Interviewer: A lysine on one loop of the target sits among residues from both chains of an antibody Fv. The target is the GAF domain of the cyclic di-GMP phosphodiesterase PA2567 from Pseudomonas aeruginosa.

Its sequence is: DEVFEEILAAATSYFQTPIALISILDHQRQWFRASIGLDIRQTPRRDSFCAYAILGKGVFEVADATLDPRFRDNPYVQGEPRIRFYAGAPLATAEGLNLGSLCVIDREPRGPLAERDVAMLEHFARLVMA

The starting antibody is: VH: QVQLVQSGAEVKKPGASVKVSCKASGYSFSKYVYNWMRQAPGQGLEWMGWIYLLSGKITYADKFQGRVTFTLDTSISTAYMELSRLRSDDTAVYYCARESSTLGAIEYWGQGTLVTVSS VL: DVVMTQSPLSLPVTLGQPASISCRSSQSDVFNDEVQALHWYLQKPGQSPQLLIYLASYRFSGVPDRFSGSGSGTDFTLKISRVEAEDVGVYYCMQSINKLDTFGQGTKLEIK

Predicted structure:
């Protein structure tokens, strides 16, 4: 717990985002094993960006959620916290099963992450799983 | 403009190895996942695996485990697939491709490389 | 191992008529009813495959709106509302559950 909070603090500082989450998925919901910048502890799975992020092999980025047909009608885009930018690195077990994501979120849109920034988010995700 | 350009056609004997190159341009090479597929003459597409530099992960389809090796050379933005101990049924067009924000879908494909294995 | 079964394998169609291609998976993503890791490709004669539909129902950039995808669980469908000459080729579904990809056998669409 203390370690996860330290990792999220490093992530928000590095990316200069107001929100960072360690998000875990189950059948019905997304729940936050740790969080900075959000008061809620869970959402329905159907409303998560994380349900998308776990489908890929690398960092999933959304530059501006209001322009993305997958997310523009999402309640957390249209209402608080009014997500615009999302980047999430999958949290993979040793067997390669994605359990959730480590993500950073901003209320402002952003351009694509540079390669070194993608590598940093991947590194944070590996630290979470260690 | 995203572009993947593969090396030219090759003719090999059974038991040899082949190494196909896939040079990327128009984007940040190391940021993306690279998939390899093949297609035997008159047959469907067959997935061979993927490689991703930033996570350090490689996955080979079970059928090719032990015979295929994927590598990347970031200095020349090039992905490689090497298939060893070639058999006549390895004759196929081999494709490299980049995965993108479509989350598991494969959107940018190279032009394909015909590898013919004959004695 | 996931098996993807397409039907039909050969699809002759009259120009201007609708076409429908089915894809069935031997397994589903039991934890993910919201987002379907199922994609559709077209390989035109002599060309590399091109992405048409991703995540079951999203059209890829530049794909005409006569193409649509639907389905969930194990059963997926690609529809063409009005077939044009440029639609000739082999259509493949592909699943990508758990970072392991499997193609269907392909459906050859021809103008009759």
């Amino acid at each position: 717990d203390e370690v996860f909070e330290e990792i999220l603090a490093a992530a928000t500082s590095y990316f200069q985002t107001p929100i960072a989450l360690i998000s875990i998925l189950d059948h019905q919901r997304q729940w936050f094993r740790a969080s900075i910048g959000l008061d809620i502890r869970q959402t329905p799975r159907r409303d998560s960006f994380c349900a998308y992020a776990i489908l890929g092999k690398g960092v999933f980025e959304v530059a501006d959620a209001t322009l993305d047909p997958r997310f523009r009608d999402n309640p957390y885009v249209q209402g608080e916290p009014r997500i615009r930018f999302y980047a999430g690195a999958p949290l993979a077990t040793a067997e390669g099963l994605n359990l959730g994501s480590l993500c950073v979120i901003d209320r402002e849109p952003r351009g694509p992450l540079a390669e070194r920034d993608v590598a940093m988010l991947e590194h944070f995700a590996r630290l979470v799983m260690a | 403009q995203v572009q993947l350009v593969q090396s030219g056609a090759e003719v090999k004997k059974p038991g040899a190895s082949v190494k196909v190159s896939c040079k990327a341009s128009g984007y940040s090479f190391s940021k993306y996942v690279y998939n390899w597929m093949r297609q035997a003459p008159g047959q469907g597409l067959e997935w061979m695996g993927w490689i991703y530099l930033l996570s350090g992960k490689i996955t080979y389809a079970d059928k090719f485990q032990g015979r295929v090796t994927f590598t990347l050379d970031t200095s020349i933005s090039t992905a490689y697939m090497e298939l060893s101990r070639l058999r006549s049924d390895d004759t196929a067009v081999y494709y490299c491709a980049r995965e993108s924000s479509t989350l598991g879908a494969i959107e940018y494909w190279g032009q394909g490389t015909l590898v013919t294995v004959s004695s | 191992d996931v098996v993807m079964t397409q039907s039909p394998l050969s699809l002759p169609v009259t120009l201007g008529q609708p076409a429908s291609i089915s894809c069935r998976s031997s397994q589903s993503d039991v934890f993910n009813d919201e987002v379907q890791a199922l994609h559709w490709y077209l390989q035109k004669p002599g060309q590399s495959p091109q992405l048409l539909i991703y995540l079951a129902s999203y059209r890829f950039s530049g794909v005409p709106d006569r193409f649509s995808g639907s389905g969930s669980g194990t059963d997926f469908t690609l529809k063409i509302s009005r077939v044009e000459a440029e639609d000739v080729g082999v259509y493949y579904c592909m699943q990508s559950i758990n970072k392991l990809d499997t193609f269907g056998q392909g459906t050859k669409l021809e103008i009759k």

How do they meet?

Designer: That lysine, target K57, lies against heavy V33, W50, Y52 and E99, and light K99. Nearby, target Y52, L55 and F60 form a hydrophobic patch. All structures and binding effects here are computed predictions, with nothing measured experimentally. Heavy and light denote the antibody's chains, and numbering runs sequentially along each.

Interviewer: Light V35 touches target Y52 and L55, while light Y58 hydrogen-bonds to target Y52 and rests on P69 and R70. So if I introduce light V35Q and Y58W, does predicted binding go down?

Designer: No, it holds steady, and the start remains the parent sequence, our best so far. Light Q35 keeps both contacts. Light W58 loses the hydrogen bond but still covers target P69 and R70, so an aromatic face may be enough there.

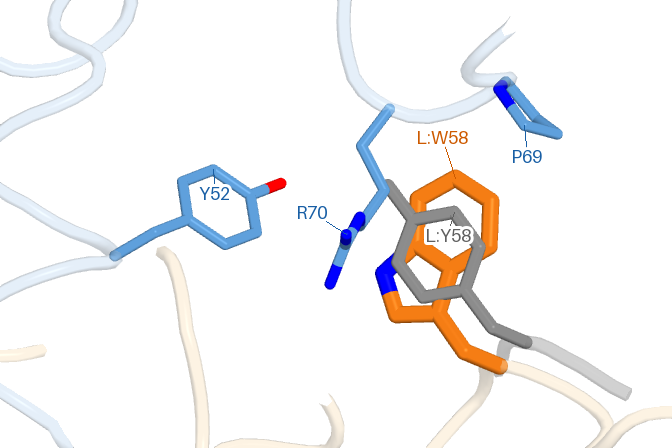
Light Y58W beside target Y52, P69 and R70, with the old side chain gray, the new one orange and target residues blue. Each close-up shows one of several predicted models, with close polar atoms joined by dashes; a bond that most other predictions lack is treated as absent in the text.

Interviewer: Heavy E99, in CDR-H3, forms a salt bridge with target K57. Is the heavy E99D candidate predicted to outperform the parent sequence?

Designer: No, it probably underperforms. The salt bridge survives, but heavy S101 loses its bond to target R70 and heavy L103 leaves target Y52. Reaching the lysine with a shorter acid may shift the loop.

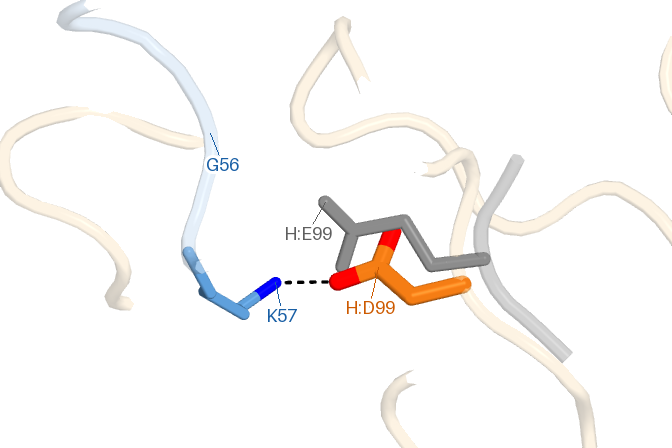
Heavy E99D beside target G56 and K57.

Interviewer: Heavy L54 touches target V118 and A119 and bonds to R126 through its backbone; heavy L103 lies on target Y52 and F60. Do heavy L54P and L103E, together with E99D at the salt bridge, give better predicted affinity?

Designer: No, poorer. Heavy P54 keeps only target V118. Heavy E103 reaches target L55 and pairs with R70, but leaves both aromatic rings. A charge may suit that patch badly, though three simultaneous replacements leave the cause open.

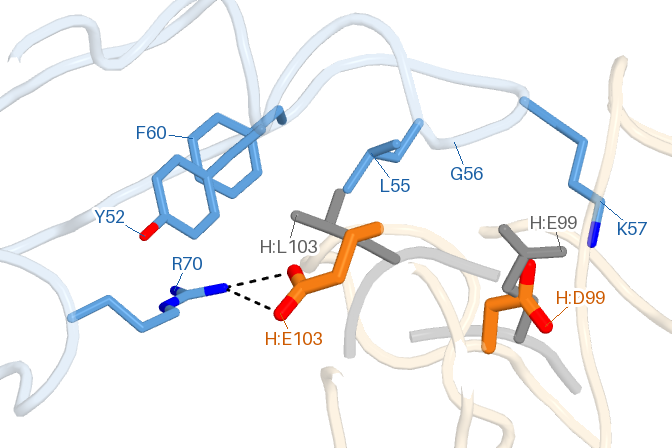
Heavy L103E and E99D near target Y52, L55, K57, F60 and R70.

Interviewer: Consider heavy L54P with light D33P and E34D. In CDR-L1, D33 has no stable contact, while E34 pairs with target R45 and touches R46. Does the set raise, lower or preserve predicted binding?

Designer: It raises it, and this becomes the parent sequence. Light D34 keeps those contacts, light P33 grazes target R45, and heavy P54 rests on target V118. Hydrogen bonds appear from light N32 to target R45 and from heavy Y52 to the backbone of target V59. The prolines may steady their loops, but no single replacement can take the credit.

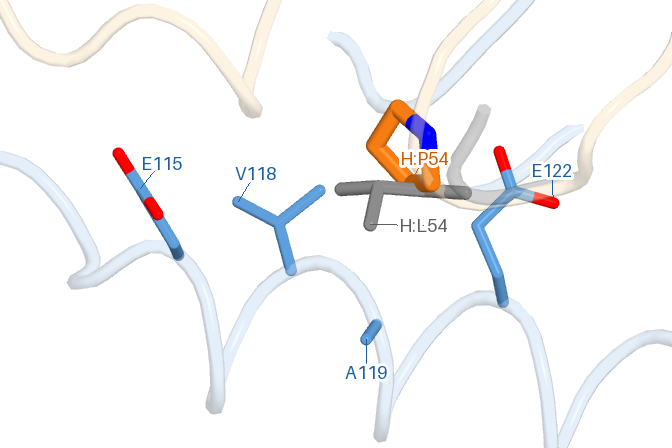
Heavy L54P beside target E115, V118, A119 and E122.

Interviewer: Heavy S30, in CDR-H1, lies against target E115 and makes a backbone hydrogen bond to it. If I introduce heavy S30A, does predicted binding drop?

Designer: No, it holds steady. Alanine keeps both interactions, which suggests the hydroxyl is dispensable. A tie leaves the parent sequence unchanged.

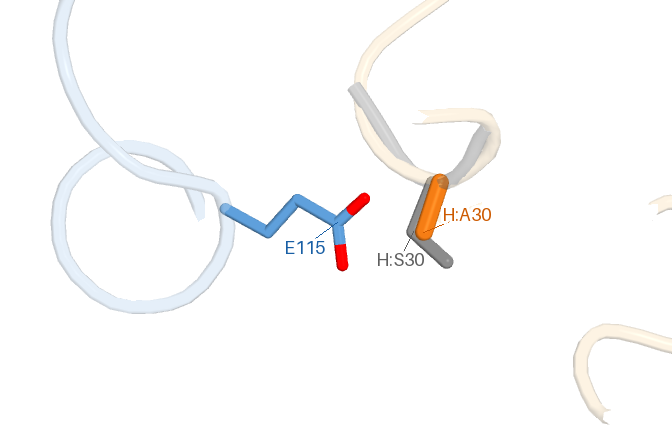
Heavy S30A beside target E115.

Interviewer: Light F31 leans on target I54, and its backbone bonds to target R45. Is it correct to say that light F31V outperforms the parent sequence?

Designer: No, predicted performance is on par. Valine keeps the backbone bond and loses target I54, while light N32 and P33 pick up contacts with target L55 and R45, perhaps compensating for the missing ring.

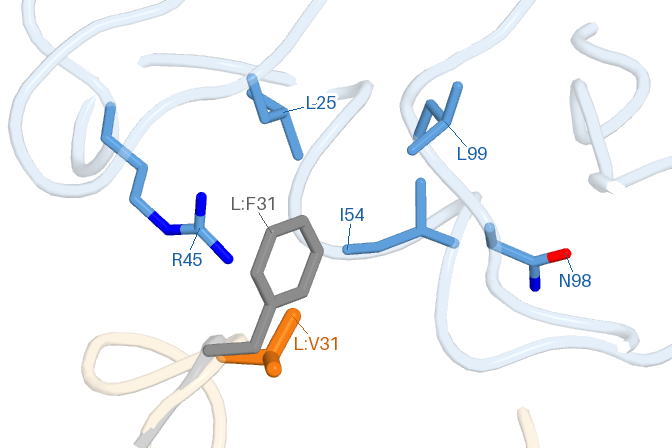
Light F31V near target L25, R45 and I54.

Interviewer: Heavy K31 pairs with target E61, bonds to the backbone of L113, and touches E115 and V118. Does heavy K31R give better affinity?

Designer: No, predicted affinity is about equal. Arginine retains the salt bridge and hydrogen bond but loses the packing. A positive group reaching target E61 may be the main requirement.

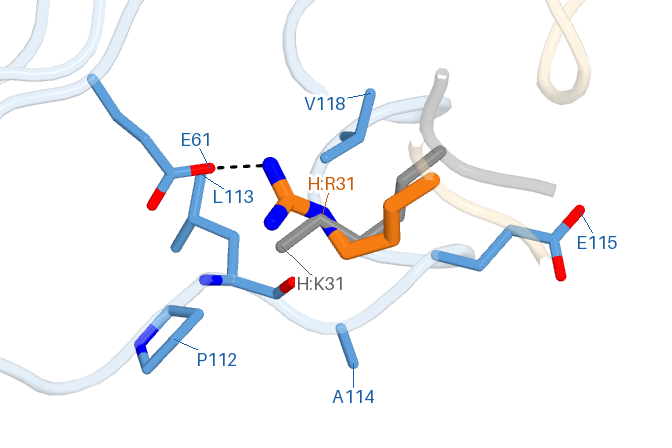
Heavy K31R among target E61, L113, E115 and V118.

Interviewer: Consider heavy L103S with light F31I and N32Q. The leucine covers target Y52 and F60; both light residues contact target R45 and I54, and N32 also bonds to the backbone of target A51. Does predicted binding rise, fall or hold?

Designer: It holds. Heavy S103 only brushes target R70. Both light replacements keep their bonds to target R45, with I31 touching target L97 and Q32 touching target I54 and L55. Either the leucine contributes little, or the new contacts offset its loss.

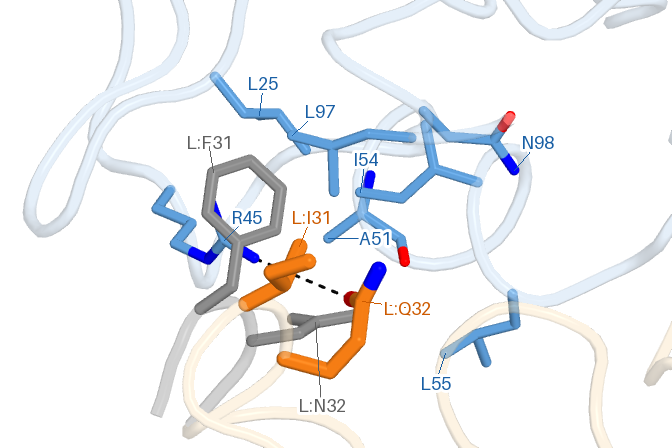
Light N32Q and F31I near target R45, A51, I54, L55 and L97.

Interviewer: Heavy Y52, in CDR-H2, lies over target K57 and G58, hydrogen-bonding to E122 and the backbone of V59. So if I introduce heavy Y52H, does predicted binding go down?

Designer: Yes, it probably drops. Histidine keeps only the contact with target K57. It seems too short to make the two bonds that tyrosine can reach.

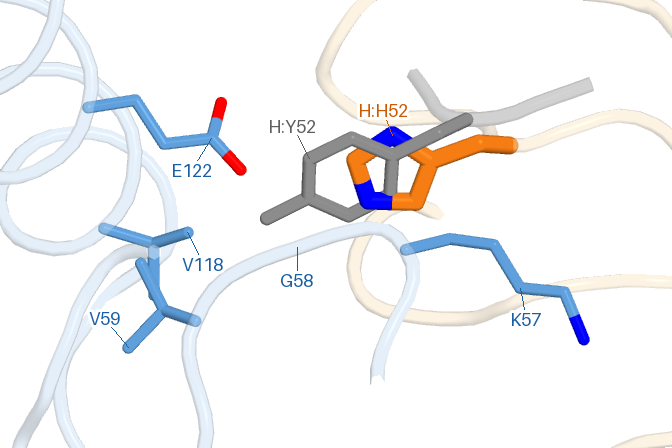
Heavy Y52H beside target K57, G58, V59 and E122.

Interviewer: Heavy S30 contacts target E115, and heavy K57 just skims target A92. Is a candidate with heavy S30A and K57R expected to outperform the parent sequence?

Designer: No, it is on par. Alanine again holds target E115, and heavy R57 pairs with target E122 and bonds to the backbone of target K57. However, light D34 loses its salt bridge and light Y58 its hydrogen bond, so gains and losses may cancel.

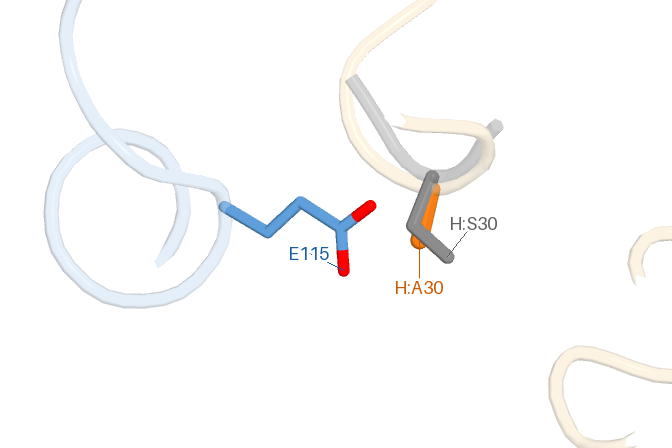
Heavy S30A next to target E115.

Interviewer: Heavy S30K changes that same neighbor of target E115, and light Y58V replaces the CDR-L2 tyrosine contacting target Y52, P69 and R70. Does the pair give better affinity?

Designer: No, poorer predicted affinity. Heavy K30 keeps the serine's contacts without adding a salt bridge, while light V58 reaches only target R70. Losing the broad ring is a plausible cause, although the lysine could contribute.

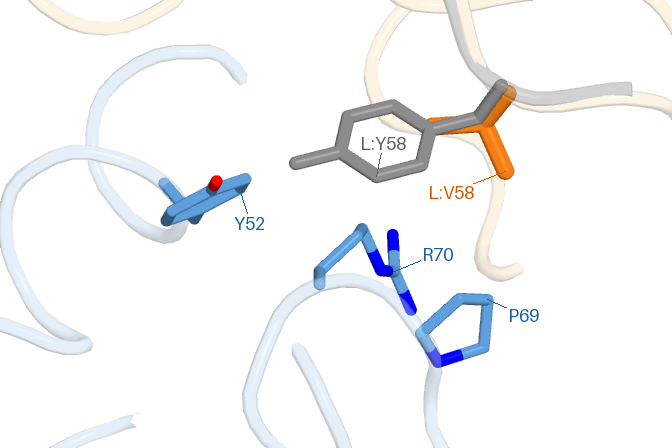
Light Y58V beside target Y52, P69 and R70.

Interviewer: Consider heavy Y52K and light Y58G. The first tyrosine contacts target K57, G58, V59 and E122, the second target Y52, P69 and R70. Do they raise, lower or preserve predicted binding?

Designer: They lower it sharply. Heavy K52 pairs with target E122 and bonds to the backbone of target K57, but loses G58 and V59. Light G58 has no lasting contact. The new salt bridge apparently cannot make up for removing both rings.

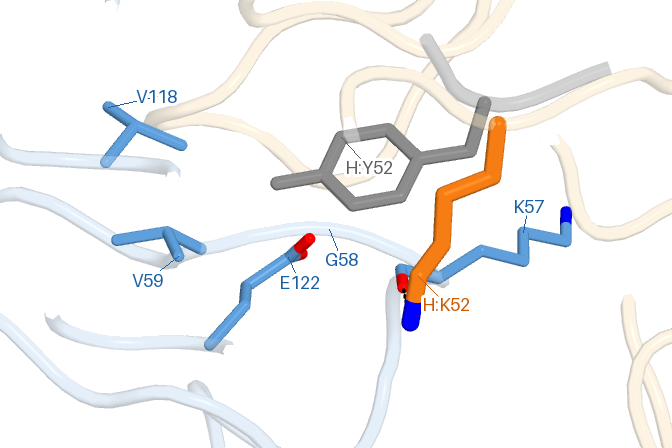
Heavy Y52K beside target K57, G58, V59 and E122.

Interviewer: Light K99, in CDR-L3, lies against target K57 and bonds to N98 and the backbone of G96. Heavy K57 hardly reaches target A92. If I introduce heavy K57R and light K99G, does predicted binding go down?

Designer: No, it goes up slightly, making this the parent sequence. Both new residues make only glancing contacts, but heavy N35 now bonds to target K57, and heavy S101 and T102 to the backbone of target E61. Removing a positive charge beside the target's lysine may help, though that replacement never appears alone.

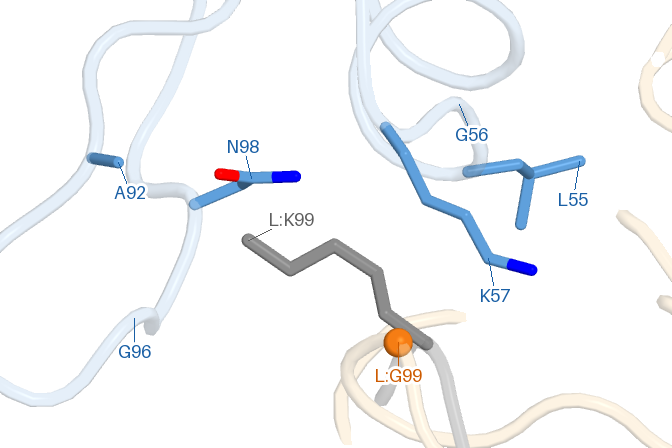
Light K99G near target K57, G96 and N98.

Interviewer: Heavy G104, in CDR-H3, has no consistent contact with the target. Is it correct to say that heavy G104L outperforms the parent sequence?

Designer: Correct; it is predicted to bind better and is carried forward. Leucine settles against target Y52, L55 and F60, and heavy S101 gains another bond to target E61. This single replacement probably works by burying hydrophobic surface that glycine has no side chain to cover.

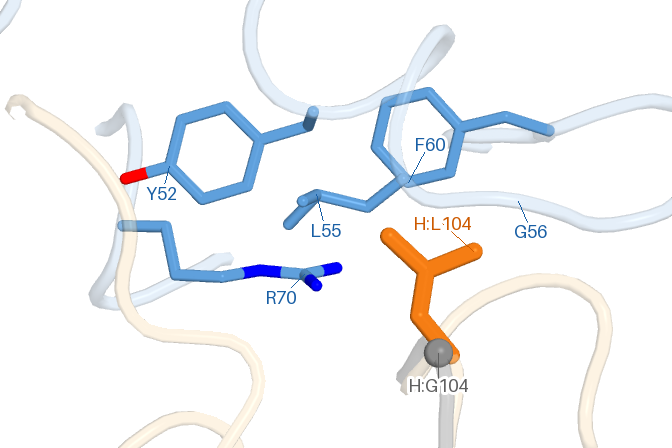
Heavy G104L near target Y52, L55, F60 and R70.

Interviewer: Heavy T102 hydrogen-bonds with target E61 and R70, and light P33 now rests on target R45. Do heavy T102S and light P33D give better predicted affinity?

Designer: No, about equal. Serine keeps both bonds and adds another to target R70, while light D33 bonds to target H27. Light F31 loses its packing against target L25 and I54, which may offset those additions.

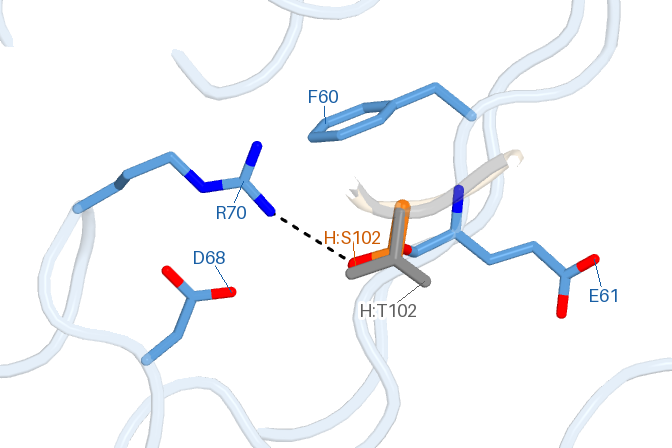
Heavy T102S among target F60, E61, D68 and R70.

Interviewer: Consider light V30Q and N32L. The valine grazes target H27; the asparagine bonds to target R45 and A51 and touches I54 and L55. Do they raise, lower or preserve predicted binding?

Designer: They preserve it. Light Q30 stays at the fringe. Light L32 keeps the packing but loses both hydrogen bonds, and light D34 loses its salt bridge. The contacts do not explain why those losses are tolerated.

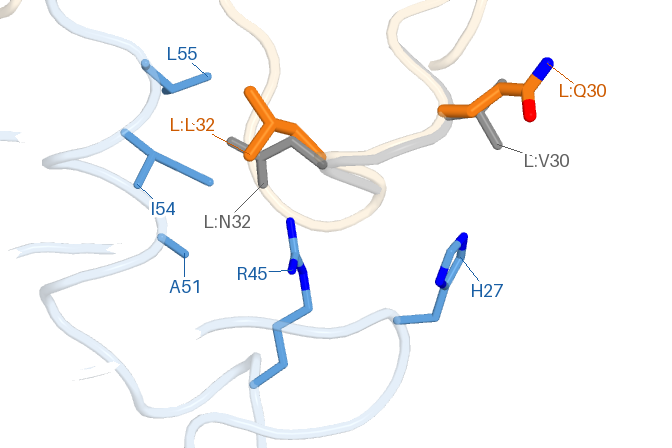
Light N32L and V30Q near target H27, R45, A51, I54 and L55.

Interviewer: Which candidate ranks highest overall?

Designer: The one carrying heavy L54P, K57R and G104L with light D33P, E34D and K99G. It is predicted to bind far better than the start, and its interface is modelled with confidence.

Its sequence is: VH: QVQLVQSGAEVKKPGASVKVSCKASGYSFSKYVYNWMRQAPGQGLEWMGWIYLPSGRITYADKFQGRVTFTLDTSISTAYMELSRLRSDDTAVYYCARESSTLLAIEYWGQGTLVTVSS VL: DVVMTQSPLSLPVTLGQPASISCRSSQSDVFNPDVQALHWYLQKPGQSPQLLIYLASYRFSGVPDRFSGSGSGTDFTLKISRVEAEDVGVYYCMQSINGLDTFGQGTKLEIK

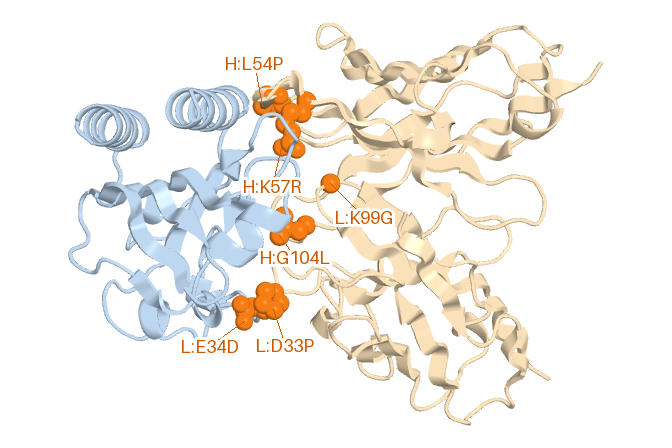
The whole final complex, with the target pale blue, the antibody pale orange and side chains that differ from the start as orange spheres.

Interviewer: What does this target want from a binder?

Designer: The predictions favor surrounding target K57 with acids at heavy E99 and light D101, a hydrogen bond from heavy N35, and packing from heavy V33 and W50. They also favor leucine at heavy 104 over target Y52, L55 and F60, the one gain traceable to a single replacement.

Around that core, they lean toward tyrosine at heavy 52 to reach target V59 and E122, and an aromatic ring at light 58 over target P69 and R70. Lysine or arginine at heavy 31 pairs with target E61, and an acid at light 34 with target R45. Heavy 30 and light 31 tolerate smaller side chains, probably because they bond through their backbones.

The predictions argue against shortening heavy E99 or giving up the rings at heavy 52 and light 58, and, more tentatively, against an acid at heavy 103. Extra polar contacts often come with losses elsewhere, so each is best weighed against the whole predicted interface.